Designing an antibody against the SH3 domain-containing Rv0428c-like protein

An arginine projects from a loop of the target, beside a patch of strands and a proline-rich stretch. The target is the histone acetyltransferase Rv0428c-like SH3 domain-containing protein of Actinomycetes, possibly just one domain of it, and the binder is an antibody Fv. All structures and binding outcomes here are computed predictions, and none comes from an assay.

Target sequence: MNQALARLAGLPLGTRVVVRYRIPGGSTDALGELAARDALSCTVATRTGEVVVALADVQLAKEVPPPPPRRDRRII

Starting antibody: VH: QVQLQQSGDDLVKPGASVKLSCKASGYTSPNPYIDWIKQRPGQGLEWIGRIKLSNGKTYYNEIFKGKATLTVDISSSTAYIQLSSLSSEDSAVYFCARQGIHDYGMAYWGQGTSVTVSS VL: DIQMTQSPASLSASVGETVTITCRTSGDVRNDVAWYQQKQGKSPQLLVYNAQIEGDGVPSRFSGSGSVTQYTLKISSLQPEDFGNYYCQHLDSLPWTFGGGTKVEIK

Here is the predicted structure of the unmutated complex.
Amino acid sequence: MNQALARLAGLPLGTRVVVRYRIPGGSTDALGELAARDALSCTVATRTGEVVVALADVQLAKEVPPPPPRRDRRII
Amino acid sequence: QVQLQQSGDDLVKPGASVKLSCKASGYTSPNPYIDWIKQRPGQGLEWIGRIKLSNGKTYYNEIFKGKATLTVDISSSTAYIQLSSLSSEDSAVYFCARQGIHDYGMAYWGQGTSVTVSS
Amino acid sequence: DIQMTQSPASLSASVGETVTITCRTSGDVRNDVAWYQQKQGKSPQLLVYNAQIEGDGVPSRFSGSGSVTQYTLKISSLQPEDFGNYYCQHLDSLPWTFGGGTKVEIK
Repeated sequence: MNQALARLAGLPLGTRVVVRYRIPGGSTDALGELAARDALSCTVATRTGEVVVALADVQLAKEVPPPPPRRDRRII
Repeated sequence: QVQLQQSGDDLVKPGASVKLSCKASGYTSPNPYIDWIKQRPGQGLEWIGRIKLSNGKTYYNEIFKGKATLTVDISSSTAYIQLSSLSSEDSAVYFCARQGIHDYGMAYWGQGTSVTVSS
Repeated sequence: DIQMTQSPASLSASVGETVTITCRTSGDVRNDVAWYQQKQGKSPQLLVYNAQIEGDGVPSRFSGSGSVTQYTLKISSLQPEDFGNYYCQHLDSLPWTFGGGTKVEIK
């Protein structure tokens, strides 16, 4: 079990995480709350939507502190 | 793999116009913008504006309105910047850049195109 | 428009030292801050995004922190290849703006 998978298994759901994973032609990140996980995948709720990441594709995972609460501003 | 290929450097006369290109290739993200950034010799970075590769929608930094015009050839995923009424202040390296897939910082940068305005 | 005030404008340090670079923002940018390294004649390279997340392949000696209106890039155990210019940028609302830059020189 690689280091990233061990971290994902240990984190509570709702924890803010960054997960770096393989895609065709490179790697990318999903940053957001860990919404779900199972034996084969995890789900990260990013600002652009939920991302389901196959654990076989995970290269890096870590906890990220939550951002400060947003002020009352319109979201574009 | 994401790549941004920019057109070659230009030497131009004051008062002329120049059009630079930035061809995007590789993974297509939900956020398909190309951003343009200016850097004068020995100076910092200035954001010019951005254009959506899928439909040509533009947003400009106010200080570049009237100077820069952003366009796109959607079929070739090529963004363009046209700089008009060139003066010595327009001599700079112009970069195109792209955010990461999920709206992260400018993760991908072209190699830059140097524009030199001389009499 | 959000202004990014970056300090110091330049610094010199020895290999192995820890240095910090600070950006103050004129408004709350909600941690949507990126840091870039630019070596002379090259394109900027992303080091940190969302104030604290290192980009792919970035050495762990680079770390970001901060919130609201003050953000910091730390370079621990400075290496010879770390000299160059460093820029902060916010991506909270248009227009994006960059800090004025910090030139890091190795003694």

Numbering runs sequentially along each chain. Antibody residues are marked heavy or light, and all others belong to the target.

Problem 1. Light D28 grazes target R71, and light G55 grazes R20. What does light D28E/G55V do to the starting design?

Solution. The pair is predicted to be harmless, but brings no gain and is dropped. The longer glutamate forms a salt bridge with R71, while the valine still only brushes R20. The contacts do not explain why the new bridge earns nothing.

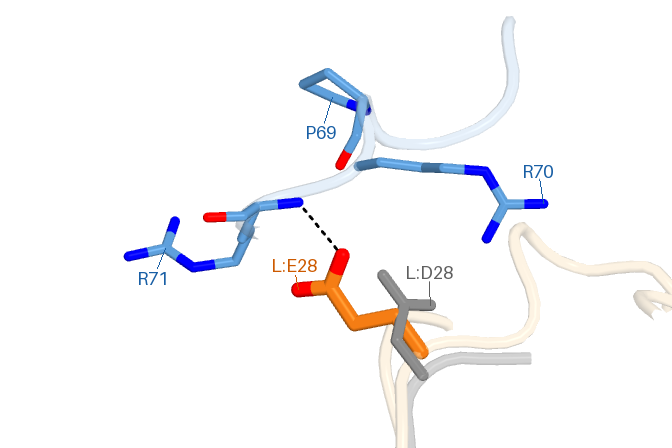
Light D28E, with the old side chain gray, the new one orange, and target P69, R70 and R71 blue. In every panel, a dashed line is a polar contact in that particular model; the discussion ignores those that don't recur across predictions.

Problem 2. Light R30 lies against R70 despite their shared charge, and light N31 rests on P67 and P68. How does light R30W/N31V fare?

Solution. Predicted affinity is lower, and no reliable pose emerges. This loop may need its polar side chains, though either swap could be responsible.

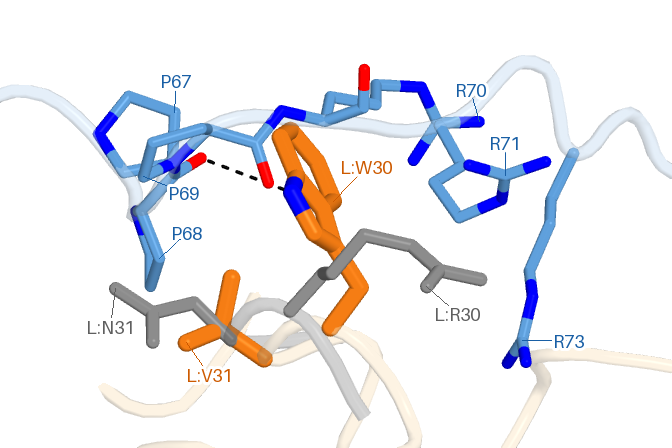
Light R30W/N31V beside target P67 through R71 and R73.

Problem 3. Heavy D103 touches T48, while heavy A107 has no steady partner. What follows from heavy D103F/A107K?

Solution. This variant is predicted to bind better and becomes the best design so far. The phenylalanine lies against D29, and the lysine makes no lasting contact. Heavy H102 gains a backbone hydrogen bond with L31, and light N50 bonds to R16. Removing an acid near D29 may ease repulsion, but this round cannot separate the swaps.

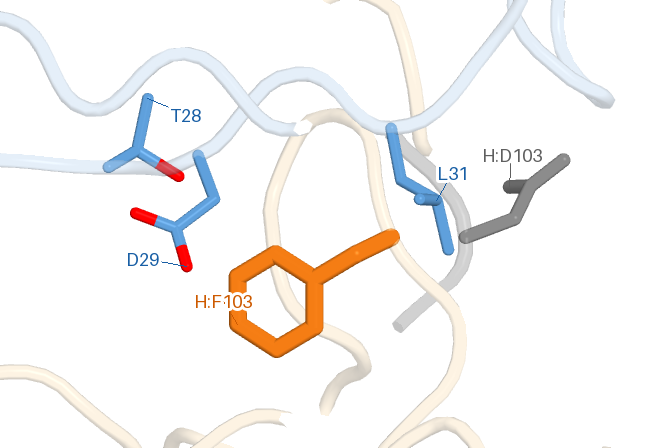
Heavy D103F near target T28, D29 and L31, with the old binder laid onto the new pose.

Problem 4. Heavy Y27 skims I23, and light N50 bonds to R16 while touching L31. Does heavy Y27F/light N50H help?

Solution. It is less likely to bind, by the model. The histidine keeps both partners, but the phenylalanine has none, and heavy H102 loses its backbone bond to L31. The heavy chain may sit less snugly.

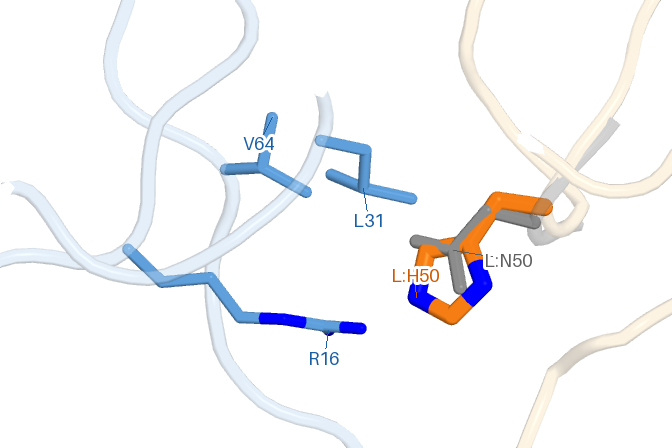
Light N50H with target R16, L31 and V64.

Problem 5. Heavy F103 leans on D29, and light W96 has no regular target contact. What happens with heavy F103G/light W96Y?

Solution. Predicted affinity is about the same, so the swaps are not kept. Neither new residue holds the target, and the pose shifts. The ring at heavy 103 appears dispensable, at least in this pairing.

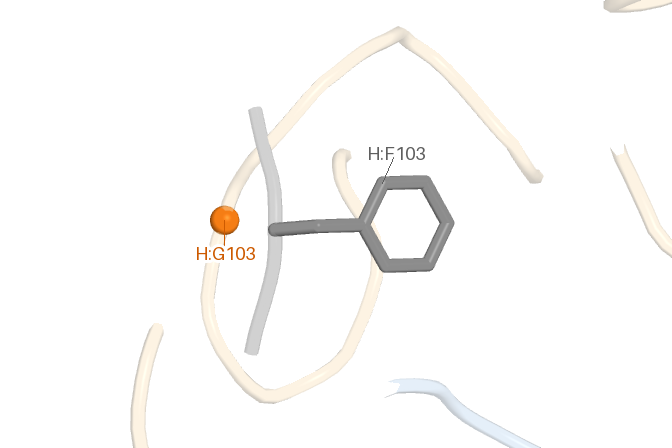
Heavy F103G, with the old binder laid onto the new pose and no target residue close enough to draw.

Problem 6. Heavy H102 nestles against A30, T46 and V51 and hydrogen-bonds with L31 and T48. Light D32 forms a salt bridge with R47. What about heavy H102F/light D32W?

Solution. The pair is predicted to be very harmful, leaving no dependable pose. Phenylalanine lacks histidine's hydrogen-bonding nitrogens and tryptophan lacks aspartate's charge, so either loss could matter.

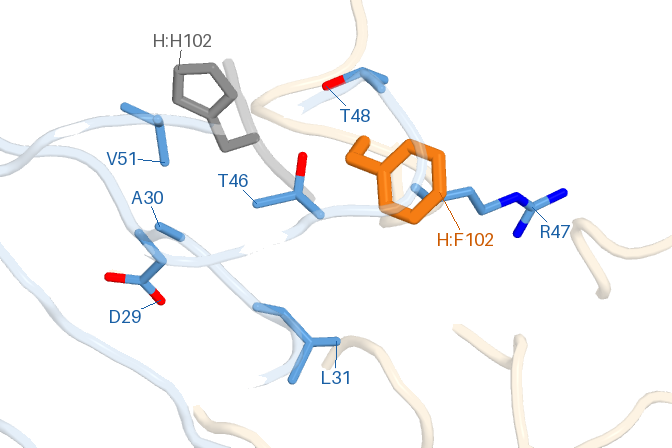
Heavy H102F laid onto the earlier pose, among target residues including A30, T46, T48 and V51.

Problem 7. Heavy F103 contacts D29, and light E54 bonds through its backbone to R20. Where does heavy F103D/light E54D lead?

Solution. The design is predicted to bind worse. Light D54 keeps the backbone bond and heavy D103 pairs with R47, yet heavy H102 loses its bond to L31. An acid at heavy 103 may unsettle the loop despite finding a partner.

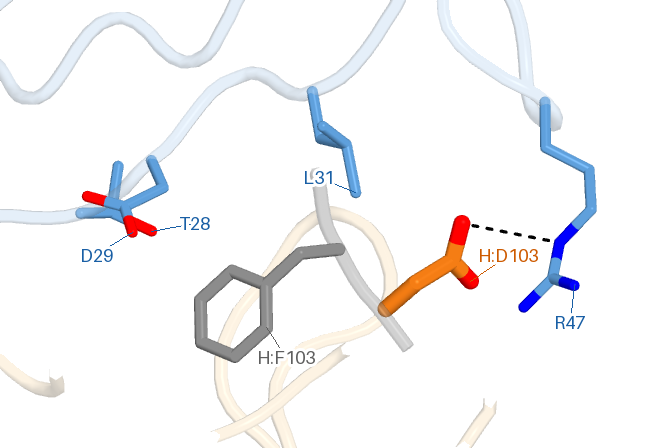
Heavy F103D with target T28, D29, L31 and R47.

Problem 8. Light D32 pairs with R47, and light I53 sits on V18, L31 and V64. How does light D32N/I53L compare with the best design so far?

Solution. Predicted affinity is far lower, and the antibody cannot be placed with confidence. Asparagine keeps aspartate's size without its charge, which points to the salt bridge, although leucine's different branching may also fit poorly.

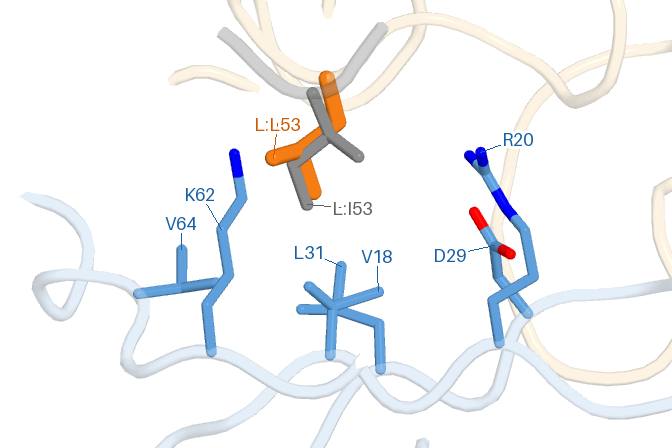
Light I53L with target V18, R20, D29, L31, K62 and V64.

Problem 9. Light Y49 touches and hydrogen-bonds to D29, while light D32 holds R47. What comes of light D32T/Y49R?

Solution. By the model, binding is much less likely, and the pose is uncertain. Arginine could in principle pair with D29, but that apparently cannot make up for losing the acid and the tyrosine.

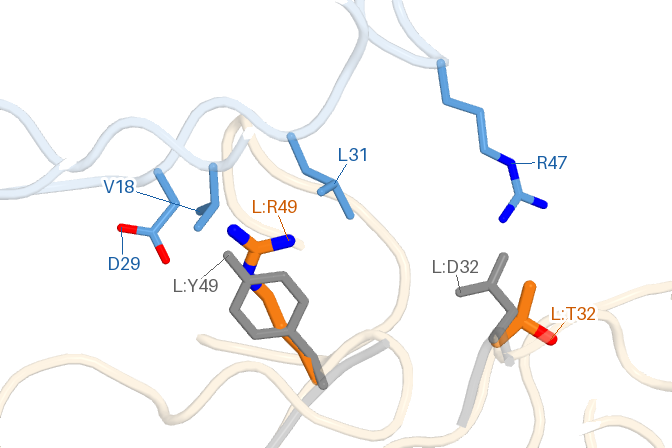
Light D32T/Y49R laid onto the earlier pose, near target V18, D29, L31 and R47.

Problem 10. Heavy F103 rests on D29, and light Q52 just reaches V64 and P65. What does heavy F103D/light Q52I bring?

Solution. It is predicted to be harmful. The pose shifts, the aspartate pairs with R73, and the isoleucine makes only glancing contacts. Heavy H102 lets go of A30, L31 and V51, again suggesting that aspartate next door disturbs it.

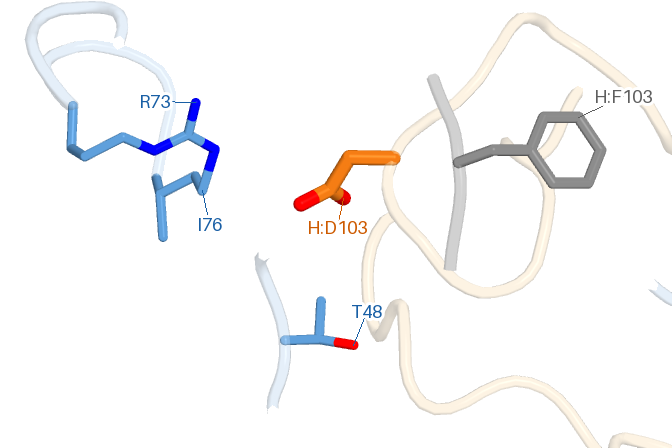
Heavy F103D near target T48, R73 and I76, with the old binder laid onto the new pose.

Problem 11. Target R47 meets both the charge of light D32 and the backbone of light L91. How does light D32G/L91Y turn out?

Solution. The variant is predicted to bind far worse, with no trustworthy pose. Every replacement of light D32 has accompanied a large drop. None is tested alone, but the lost salt bridge is the likeliest common cause.

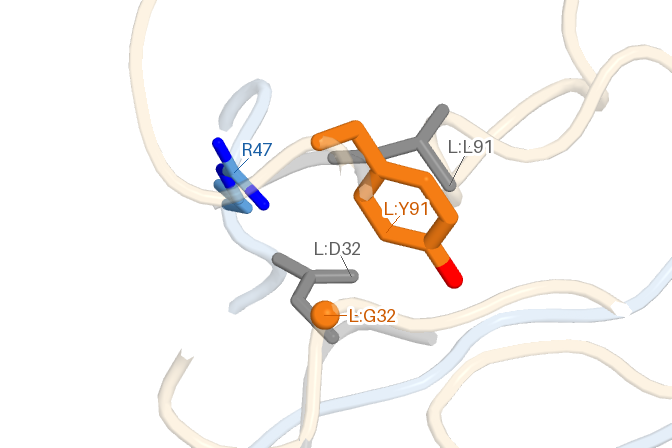
Light D32G/L91Y laid onto the earlier pose beside target R47.

Problem 12. Heavy P32 has no stable contact, while light D56 lies against R20 in a salt bridge. What is the effect of heavy P32L/light D56F?

Solution. Predicted affinity is far higher, making this the best design so far. The phenylalanine spreads across R20, S27, T28 and D29, while the leucine finds no steady partner. New hydrogen bonds join heavy K107 to the S27 backbone and the light G55 backbone to R20. Broad aromatic packing plausibly outweighs the lost bridge, though the leucine may contribute indirectly.

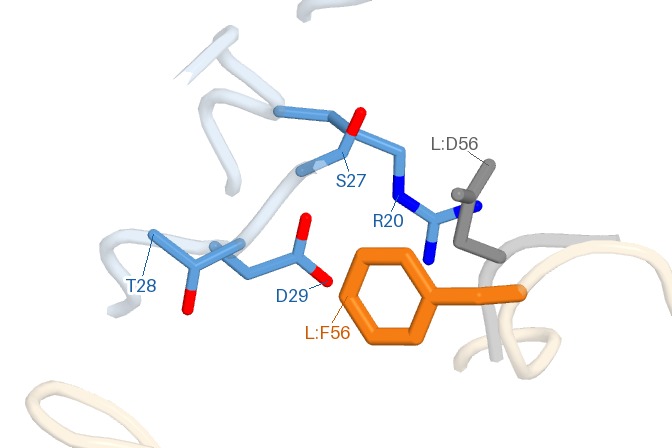
Light D56F with target R20, S27, T28 and D29.

Problem 13. Heavy I101 and light D92 hydrogen-bond through their backbones to T48 and R47, respectively. Does heavy I101D/light D92S help?

Solution. The pair is predicted to be helpful and is carried forward. The aspartate keeps the T48 bond, the serine has no persistent contact, and heavy H102 gains a hydrogen bond to T46. A better-seated histidine may be the reason, but neither swap can take sole credit.

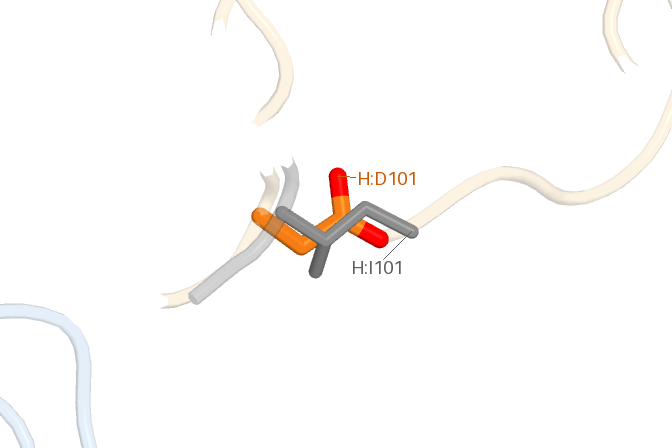
Heavy I101D, with no target residue close enough to draw.

Problem 14. Heavy H102 now bonds to T46 and T48 as well as L31. Light R30 touches P67 and R70 and bonds to the P68 backbone. What does heavy H102Y/light R30V do?

Solution. The model makes binding less likely. Tyrosine preserves the packing and the L31 bond but loses the bonds to both threonines. Valine touches P67, P68 and R71 without a hydrogen bond. Packing alone seems a poor substitute for these polar contacts.

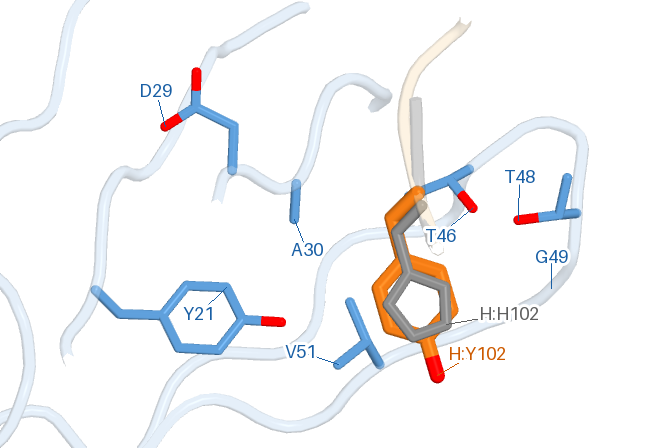
Heavy H102Y among target residues including Y21, A30, T46, T48 and V51.

Problem 15. Light R30 contacts P67, P68 and R70, and light N31 rests on P67. How does light R30S/N31Y fare?

Solution. It is predicted to bind far worse. Both new residues touch only P68, and the hydrogen bonds from heavy H102 to T46 and light N50 to R16 disappear. The original pair may help position the wider interface.

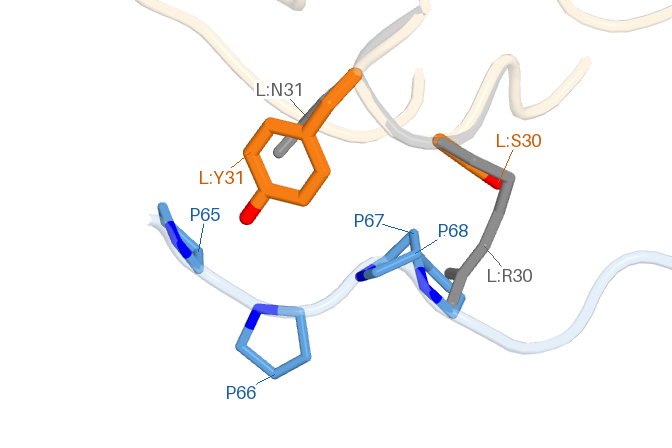
Light R30S/N31Y near target P65 through P68, with the old binder laid onto the new pose.

The overall best comes from round 13 and is predicted to bind far better than the start, with a confidently modelled interface. It carries heavy P32L/I101D/D103F/A107K and light D56F/D92S.

Final antibody: VH: QVQLQQSGDDLVKPGASVKLSCKASGYTSPNLYIDWIKQRPGQGLEWIGRIKLSNGKTYYNEIFKGKATLTVDISSSTAYIQLSSLSSEDSAVYFCARQGDHFYGMKYWGQGTSVTVSS VL: DIQMTQSPASLSASVGETVTITCRTSGDVRNDVAWYQQKQGKSPQLLVYNAQIEGFGVPSRFSGSGSVTQYTLKISSLQPEDFGNYYCQHLSSLPWTFGGGTKVEIK

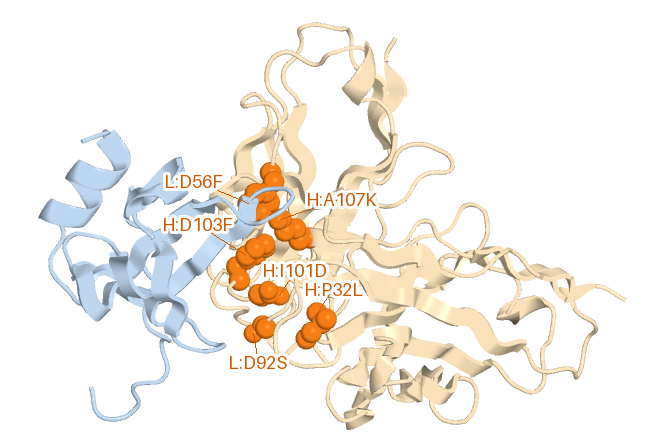
The final complex, with the target pale blue, the binder pale orange and the changed side chains as orange spheres.

So what does this target want? The predictions favor aspartate at light 32 facing R47, histidine at heavy 102 bonding to T46 and T48, and phenylalanine at light 56 covering R20 and S27 through D29. They also favor keeping light R30 and N31 along the prolines. Light Y49 on D29 and light I53 on the hydrophobic patch remain too, though their importance is less clear because each changes only alongside light D32.

The model disfavors aspartate at heavy 103, where phenylalanine or apparently even glycine serves, and it disfavors trading away the charge of light D32 or the hydrogen bonds of heavy H102. Since all swaps come in pairs, these preferences are inferences. They suggest judging each salt bridge by its location, because adding one does not reliably raise predicted affinity.